Client: What is the target, and where does the binder sit?

Consultant: It's an HdeA/HdeB family protein from Paraburkholderia. The starting minibinder lays its third helix against a target helix rich in glycine, serine and aromatic residues. All structures and binding changes here are computed, and none is confirmed by measurement.

Client: The target sequence is: MTHMFRRWLGVLAIATAVNCPDVAHATTAMGVPSCGQWIARKNSVSDKATSESWLLGYLSGLATGTRVDILRDTDYDSLIAWMDNYCNTHPLERVSGGAAQLYIELQGRVPK

The starting binder, our first template, is: DFEDFVFKEFEEDVSEETKNRIFELYVELLKKKGFSEDEIAILARNFAFYLQGIFEVFKMKAAQ

Is binding better after the binder mutations Asn46→Ser + Phe49→Tyr + Tyr50→Phe, or not?

Consultant: Not. It's predicted to be far worse, with no reliable pose. In the template, binder Asn46 hydrogen-bonds to the target's Thr16 and Leu12 backbone, Phe49 lies on target Ser53, Trp54 and Gly57, and Tyr50 hydrogen-bonds to target Thr64. Shortening one side chain and deleting another's hydroxyl may sacrifice those bonds.

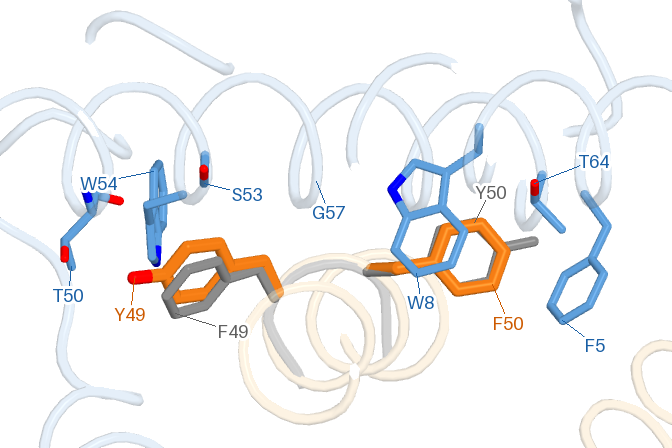
Tyr50→Phe and Phe49→Tyr on the template's pose near target Trp54 and Thr64, with old side chains gray, new ones orange and target residues blue. Each close-up shows one of several predicted models, with close polar atoms joined by dashes; the text counts only contacts that most of the models share.

Client: Would you keep Lys19→Phe + Asp38→Glu + Glu56→Phe or drop it?

Consultant: Keep it; predicted binding improves, making this the template. On the second helix, Phe19 reaches target loop residues Thr27 and Thr28, where lysine had no steady contact. On the third, Phe56 keeps glutamate's contact with target Tyr58 and adds Leu62, while position 38 loses a faint touch. The pose shifts toward target Met30, giving up some hydrogen bonds. Both rings plausibly help by covering nonpolar surface, though neither is isolated.

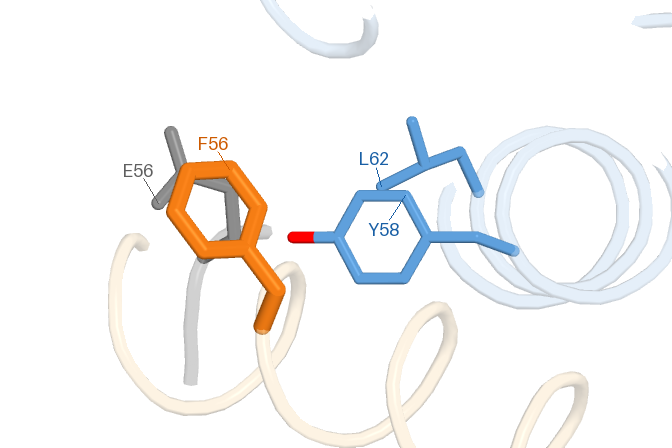
Glu56→Phe beside target Tyr58 and Leu62.

Client: What's the expected outcome of Phe2→Arg + Gly53→Ala?

Consultant: Likely severely impaired, with no credible pose. Binder Phe2 only grazes target Phe5, and binder Gly53 sits just off target Tyr58, Gly61 and Leu62. Even a methyl group might crowd the helices there, though the new charge could also contribute.

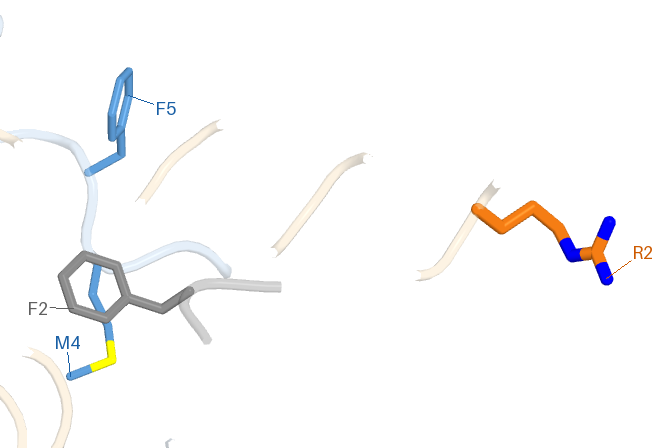
Phe2→Arg on the template's pose, near target Met4 and Phe5.

Client: Gain, loss or no change from Leu25→Gln + Gln52→Lys?

Consultant: A predicted loss. Position 25 makes no steady contact either way. Binder Gln52 hydrogen-bonds to target Trp54 and the backbone of Thr27 and Met30; lysine keeps only the Met30 bond, and contacts with target Thr28 disappear. An amide both donates and accepts hydrogen bonds, whereas lysine only donates, which may explain it.

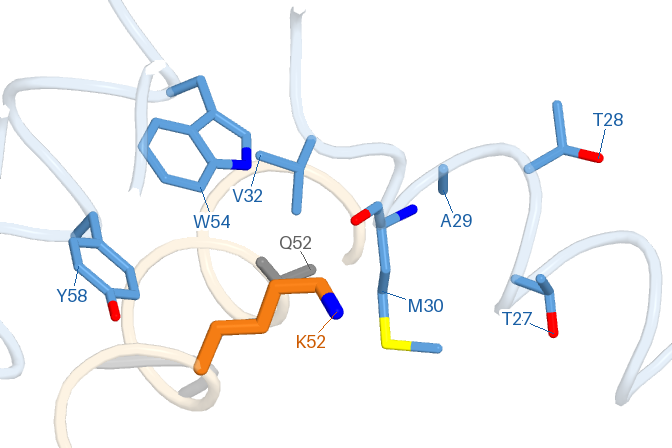
Gln52→Lys among target Thr27, Met30, Trp54 and Tyr58.

Client: Where does Phe7→Glu + Tyr26→His land relative to the template?

Consultant: Far below it, by prediction. Phe7, on the first helix, covers target Thr64, Gly65 and Arg67. Glutamate trades that for a salt bridge to Arg67, and the shifted binder loses contacts with target Thr28 and Met30. The charge pair seems a poor substitute for the ring, although position 26, away from the target, could affect the binder's fold.

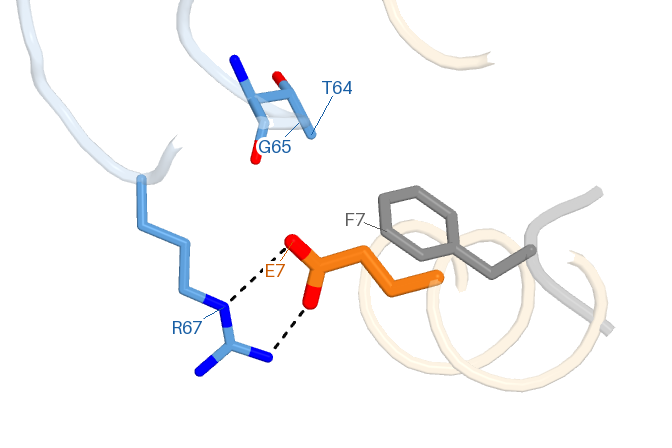
Phe7→Glu beside target Thr64, Gly65 and Arg67.

Client: How should Leu25→Gln + Gly53→Trp rank against the template?

Consultant: Far lower in predicted binding, and no dependable pose emerges. Leu25 has no steady target contact, while tryptophan puts the largest side chain where the binder skims target Gly61. Both replacements of binder Gly53 accompany a collapse, suggesting there's no room, though neither comes alone.

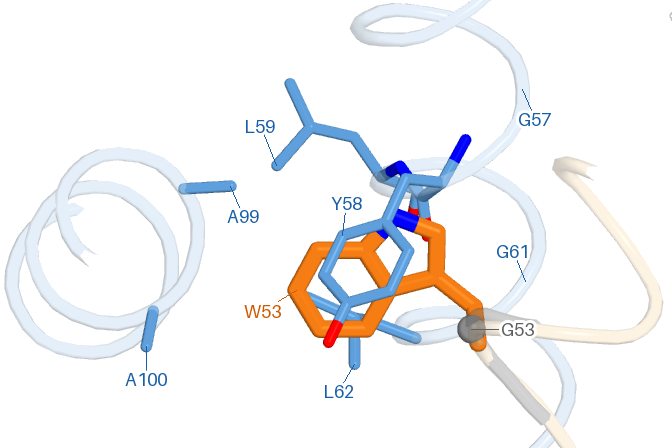
Gly53→Trp on the template's pose, against target Tyr58, Gly61 and Leu62.

Client: Is binding better after Glu16→Asp + Leu43→Lys?

Consultant: Better, yes, as modelled, so this becomes the template. The shorter acid on the second helix still rests on target Thr28, and position 43 has no steady contact before or after. The pose shifts, but the contacts don't explain the gain.

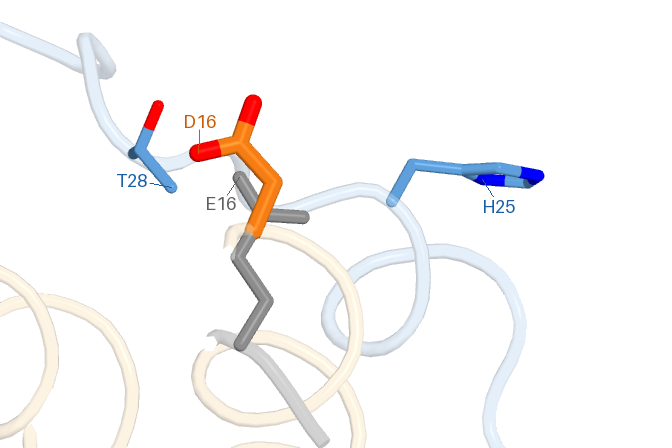
Glu16→Asp near target His25 and Thr28.

Client: Keep or drop Asp1→Trp + Ala48→Ser + Gln52→Trp?

Consultant: Drop it; predicted binding suffers badly, and the binder finds no convincing placement. Asp1 is off the interface and Ala48 merely brushes target Met30. Gln52, however, bridges target Trp54 and the Met30 backbone. A bulky indole probably can't reproduce those hydrogen bonds.

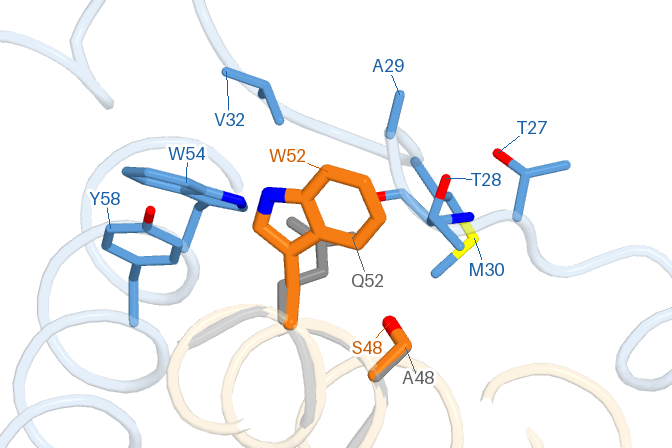
Gln52→Trp and Ala48→Ser on the template's pose, near target Met30, Trp54 and Tyr58.

Client: What should I expect from Glu3→Leu + Phe23→Tyr?

Consultant: Binding is likely comparable to the template's, so we don't adopt them. Leu3 touches target Thr64 as glutamate does. Tyr23 newly reaches target Thr27, and binder Asn20 hydrogen-bonds to it, but binder Phe7 loses target Gly65. The added contacts bring no net benefit.

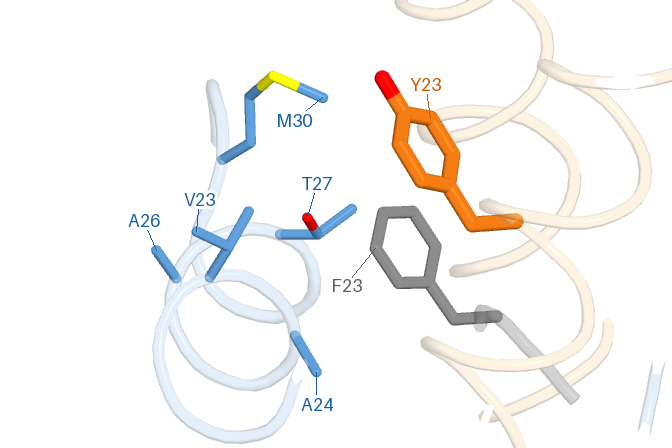
Phe23→Tyr near target Thr27 and Met30.

Client: Is Phe19→Met + Phe49→Tyr + Val57→Ile a gain, a loss or neither?

Consultant: A computed loss. Met19 lets go of target Thr27 and Thr28. Tyr49 stays on target Ser53, Trp54 and Gly57 but loses Met30 and Gly31, while Ile57 keeps valine's contacts with target Leu62, Gly65 and Thr66. A weaker hold on the target loop is the likely cause.

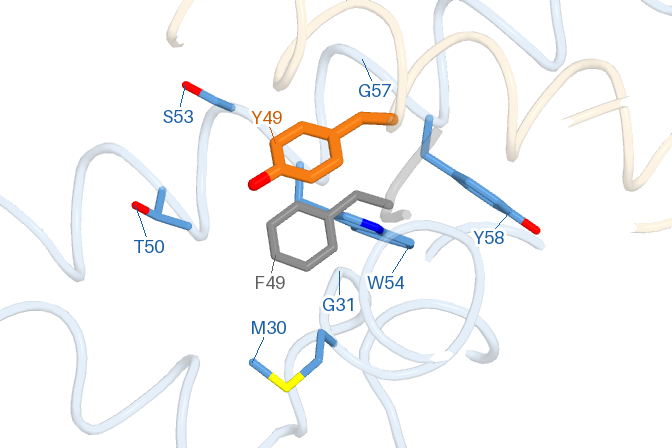
Phe49→Tyr among target Met30, Gly31, Ser53, Trp54 and Gly57.

Client: Where does Asp1→Leu + Phe5→Val + Asp16→Leu land?

Consultant: Below the template in the predictions. Binder positions 1 and 5 stay off the target. Leu16 meets target Met30 instead of Thr28, and the shifted pose also separates binder Phe19 from Thr28 and Glu3 from target Thr64. One new hydrophobic contact apparently doesn't repay those losses.

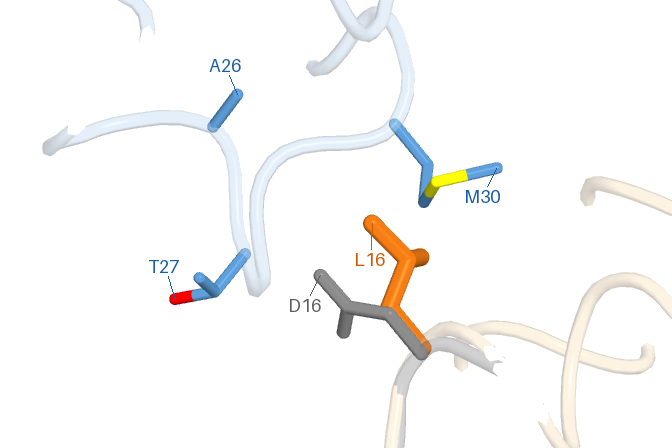
Asp16→Leu near target Thr27 and Met30, with the old binder laid onto the new pose.

Client: How does Glu28→His + Arg45→Met + Phe56→Met rank?

Consultant: Level in predicted binding, so the template stays. Binder position 28 has no steady contact, and Met45 gives up arginine's contact with target Met30. Met56 still covers target Tyr58 and Leu62, suggesting that patch needs a nonpolar partner but not necessarily a ring.

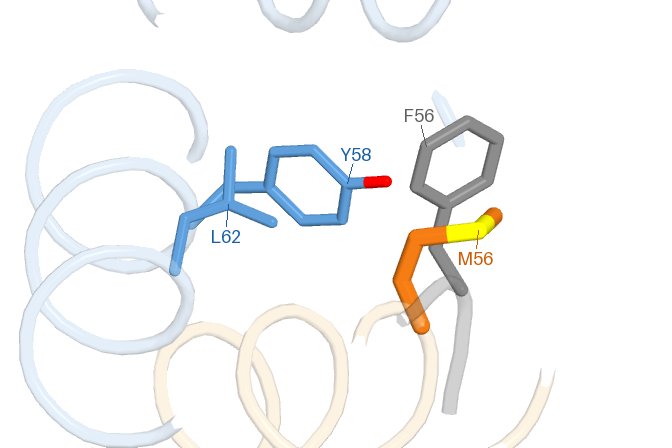
Phe56→Met against target Tyr58 and Leu62.

Client: Does Phe23→Trp + Ala41→Phe + Asn46→Leu bind better, or not?

Consultant: Not better; predicted binding is about unchanged, and the template stands. Trp23 gains target Thr27, Phe41 finds no steady partner, and Leu46 skims target Ser53 just as asparagine now does. These positions appear peripheral enough to tolerate extra bulk.

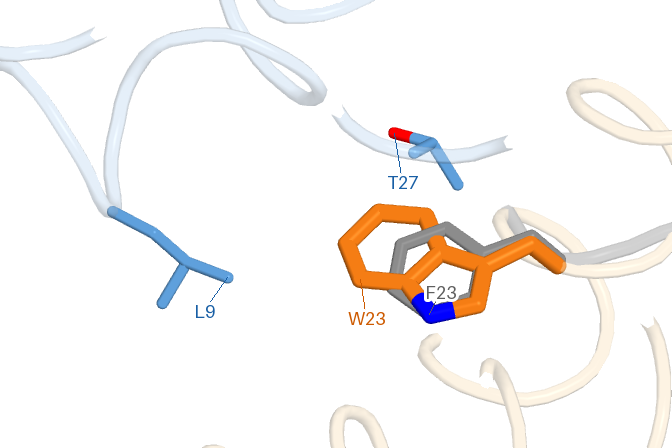
Phe23→Trp near target Leu9 and Thr27, with the old binder laid onto the new pose.

Client: Would you keep Phe19→Leu + Phe23→Ile + Phe56→Tyr?

Consultant: Drop it; modelled binding falls steeply, leaving no trustworthy pose. It removes the ring on target Thr27 and Thr28, plus its neighbor at binder position 23, and adds a hydroxyl near target Tyr58 and Leu62. Lost packing or a poorly placed polar group could each be responsible.

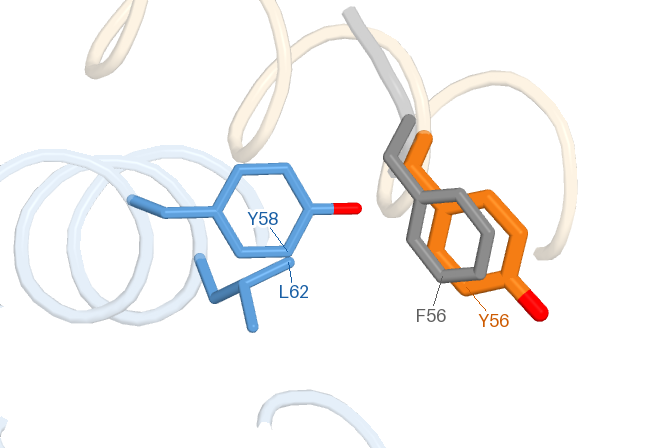
Phe56→Tyr on the template's pose, beside target Tyr58 and Leu62.

Client: What's expected from Phe2→Met + Phe19→Ser + Lys32→Glu?

Consultant: Likely much weaker binding. Binder positions 2 and 32 have no steady contact before or after. Ser19 loses target Thr27 and Thr28, and binder Asp16 and Gln52 leave Thr28 too as the pose moves. This suggests the ring helps seat its neighbors against the loop.

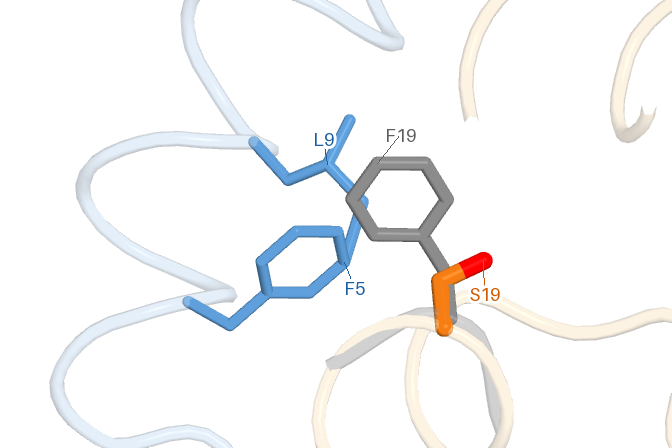
Phe19→Ser with target Phe5 and Leu9, the old binder laid onto the new pose.

Client: Gain, loss or no change from Phe23→Tyr + Ile54→Met?

Consultant: No real change is predicted, so neither carries forward. Tyr23 again reaches target Thr27, and Met54 covers target Gly61 and Thr64 as isoleucine does. Binder Lys61 gains a hydrogen bond to the target's Gly65 backbone, perhaps offset by lost packing on target Met30 and Thr64.

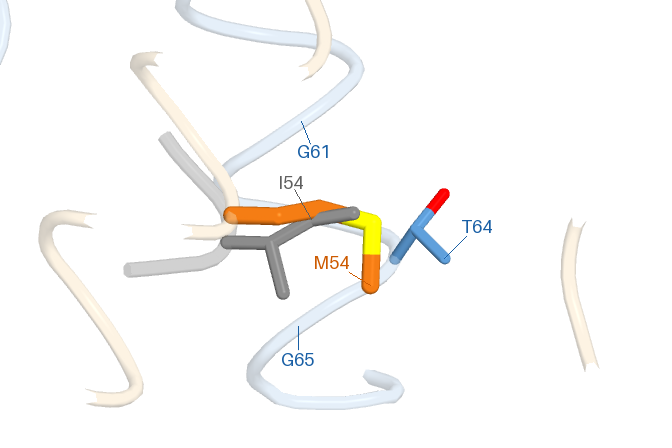
Ile54→Met beside target Gly61, Thr64 and Gly65.

Client: And where does Glu3→Leu + Phe19→Thr land?

Consultant: Below the template, as computed. Leu3 still touches target Thr64. Thr19 holds target Thr27 but not Thr28, which binder Gln52 also loses. Since Leu3 appears in an earlier neutral candidate, the missing ring is the likelier cause.

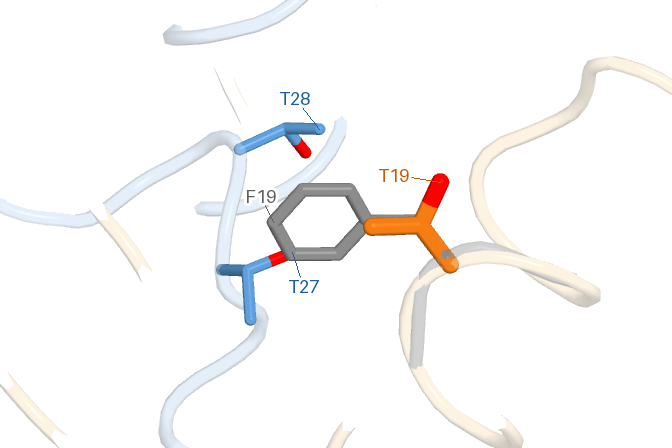
Phe19→Thr near target Thr27 and Thr28, with the old binder laid onto the new pose.

Client: Which design comes out best overall?

Consultant: The one carrying Glu16→Asp + Lys19→Phe + Asp38→Glu + Leu43→Lys + Glu56→Phe. It's predicted to bind far better than the start, with a confidently modelled interface.

Its sequence is: DFEDFVFKEFEEDVSDETFNRIFELYVELLKKKGFSEEEIAIKARNFAFYLQGIFFVFKMKAAQ

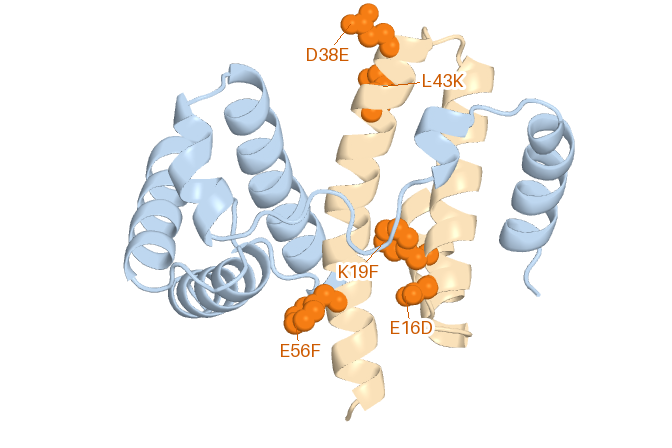
The final complex, with the target pale blue, the binder pale orange and side chains that differ from the start as orange spheres.

Client: So what does this target want from a binder?

Consultant: The predictions favor a largely nonpolar helix laid close against the target's helix. That means binder Phe49 over target Trp54 and Gly57, Tyr50 hydrogen-bonding to target Thr64, and glycine at binder position 53. Binder positions 54, 56 and 57 suit hydrophobic side chains, covering target Gly61, Tyr58 and Leu62, and methionine seems tolerated at the first two. Binder Phe7 covers the end of the site, around target Arg67.

They also favor holding the target loop, with binder Phe19 on Thr27 and Thr28, Asp16 alongside, and the Gln52 amide linking the target's Met30 backbone to its Trp54.

Since every candidate combines mutations, the cautions are inferences. Avoid a side chain at binder position 53, replacing Gln52, losing the rings at 7 or 19, or adding a hydroxyl at 49 or 56. Larger rings at 23 add contact without improving predicted binding.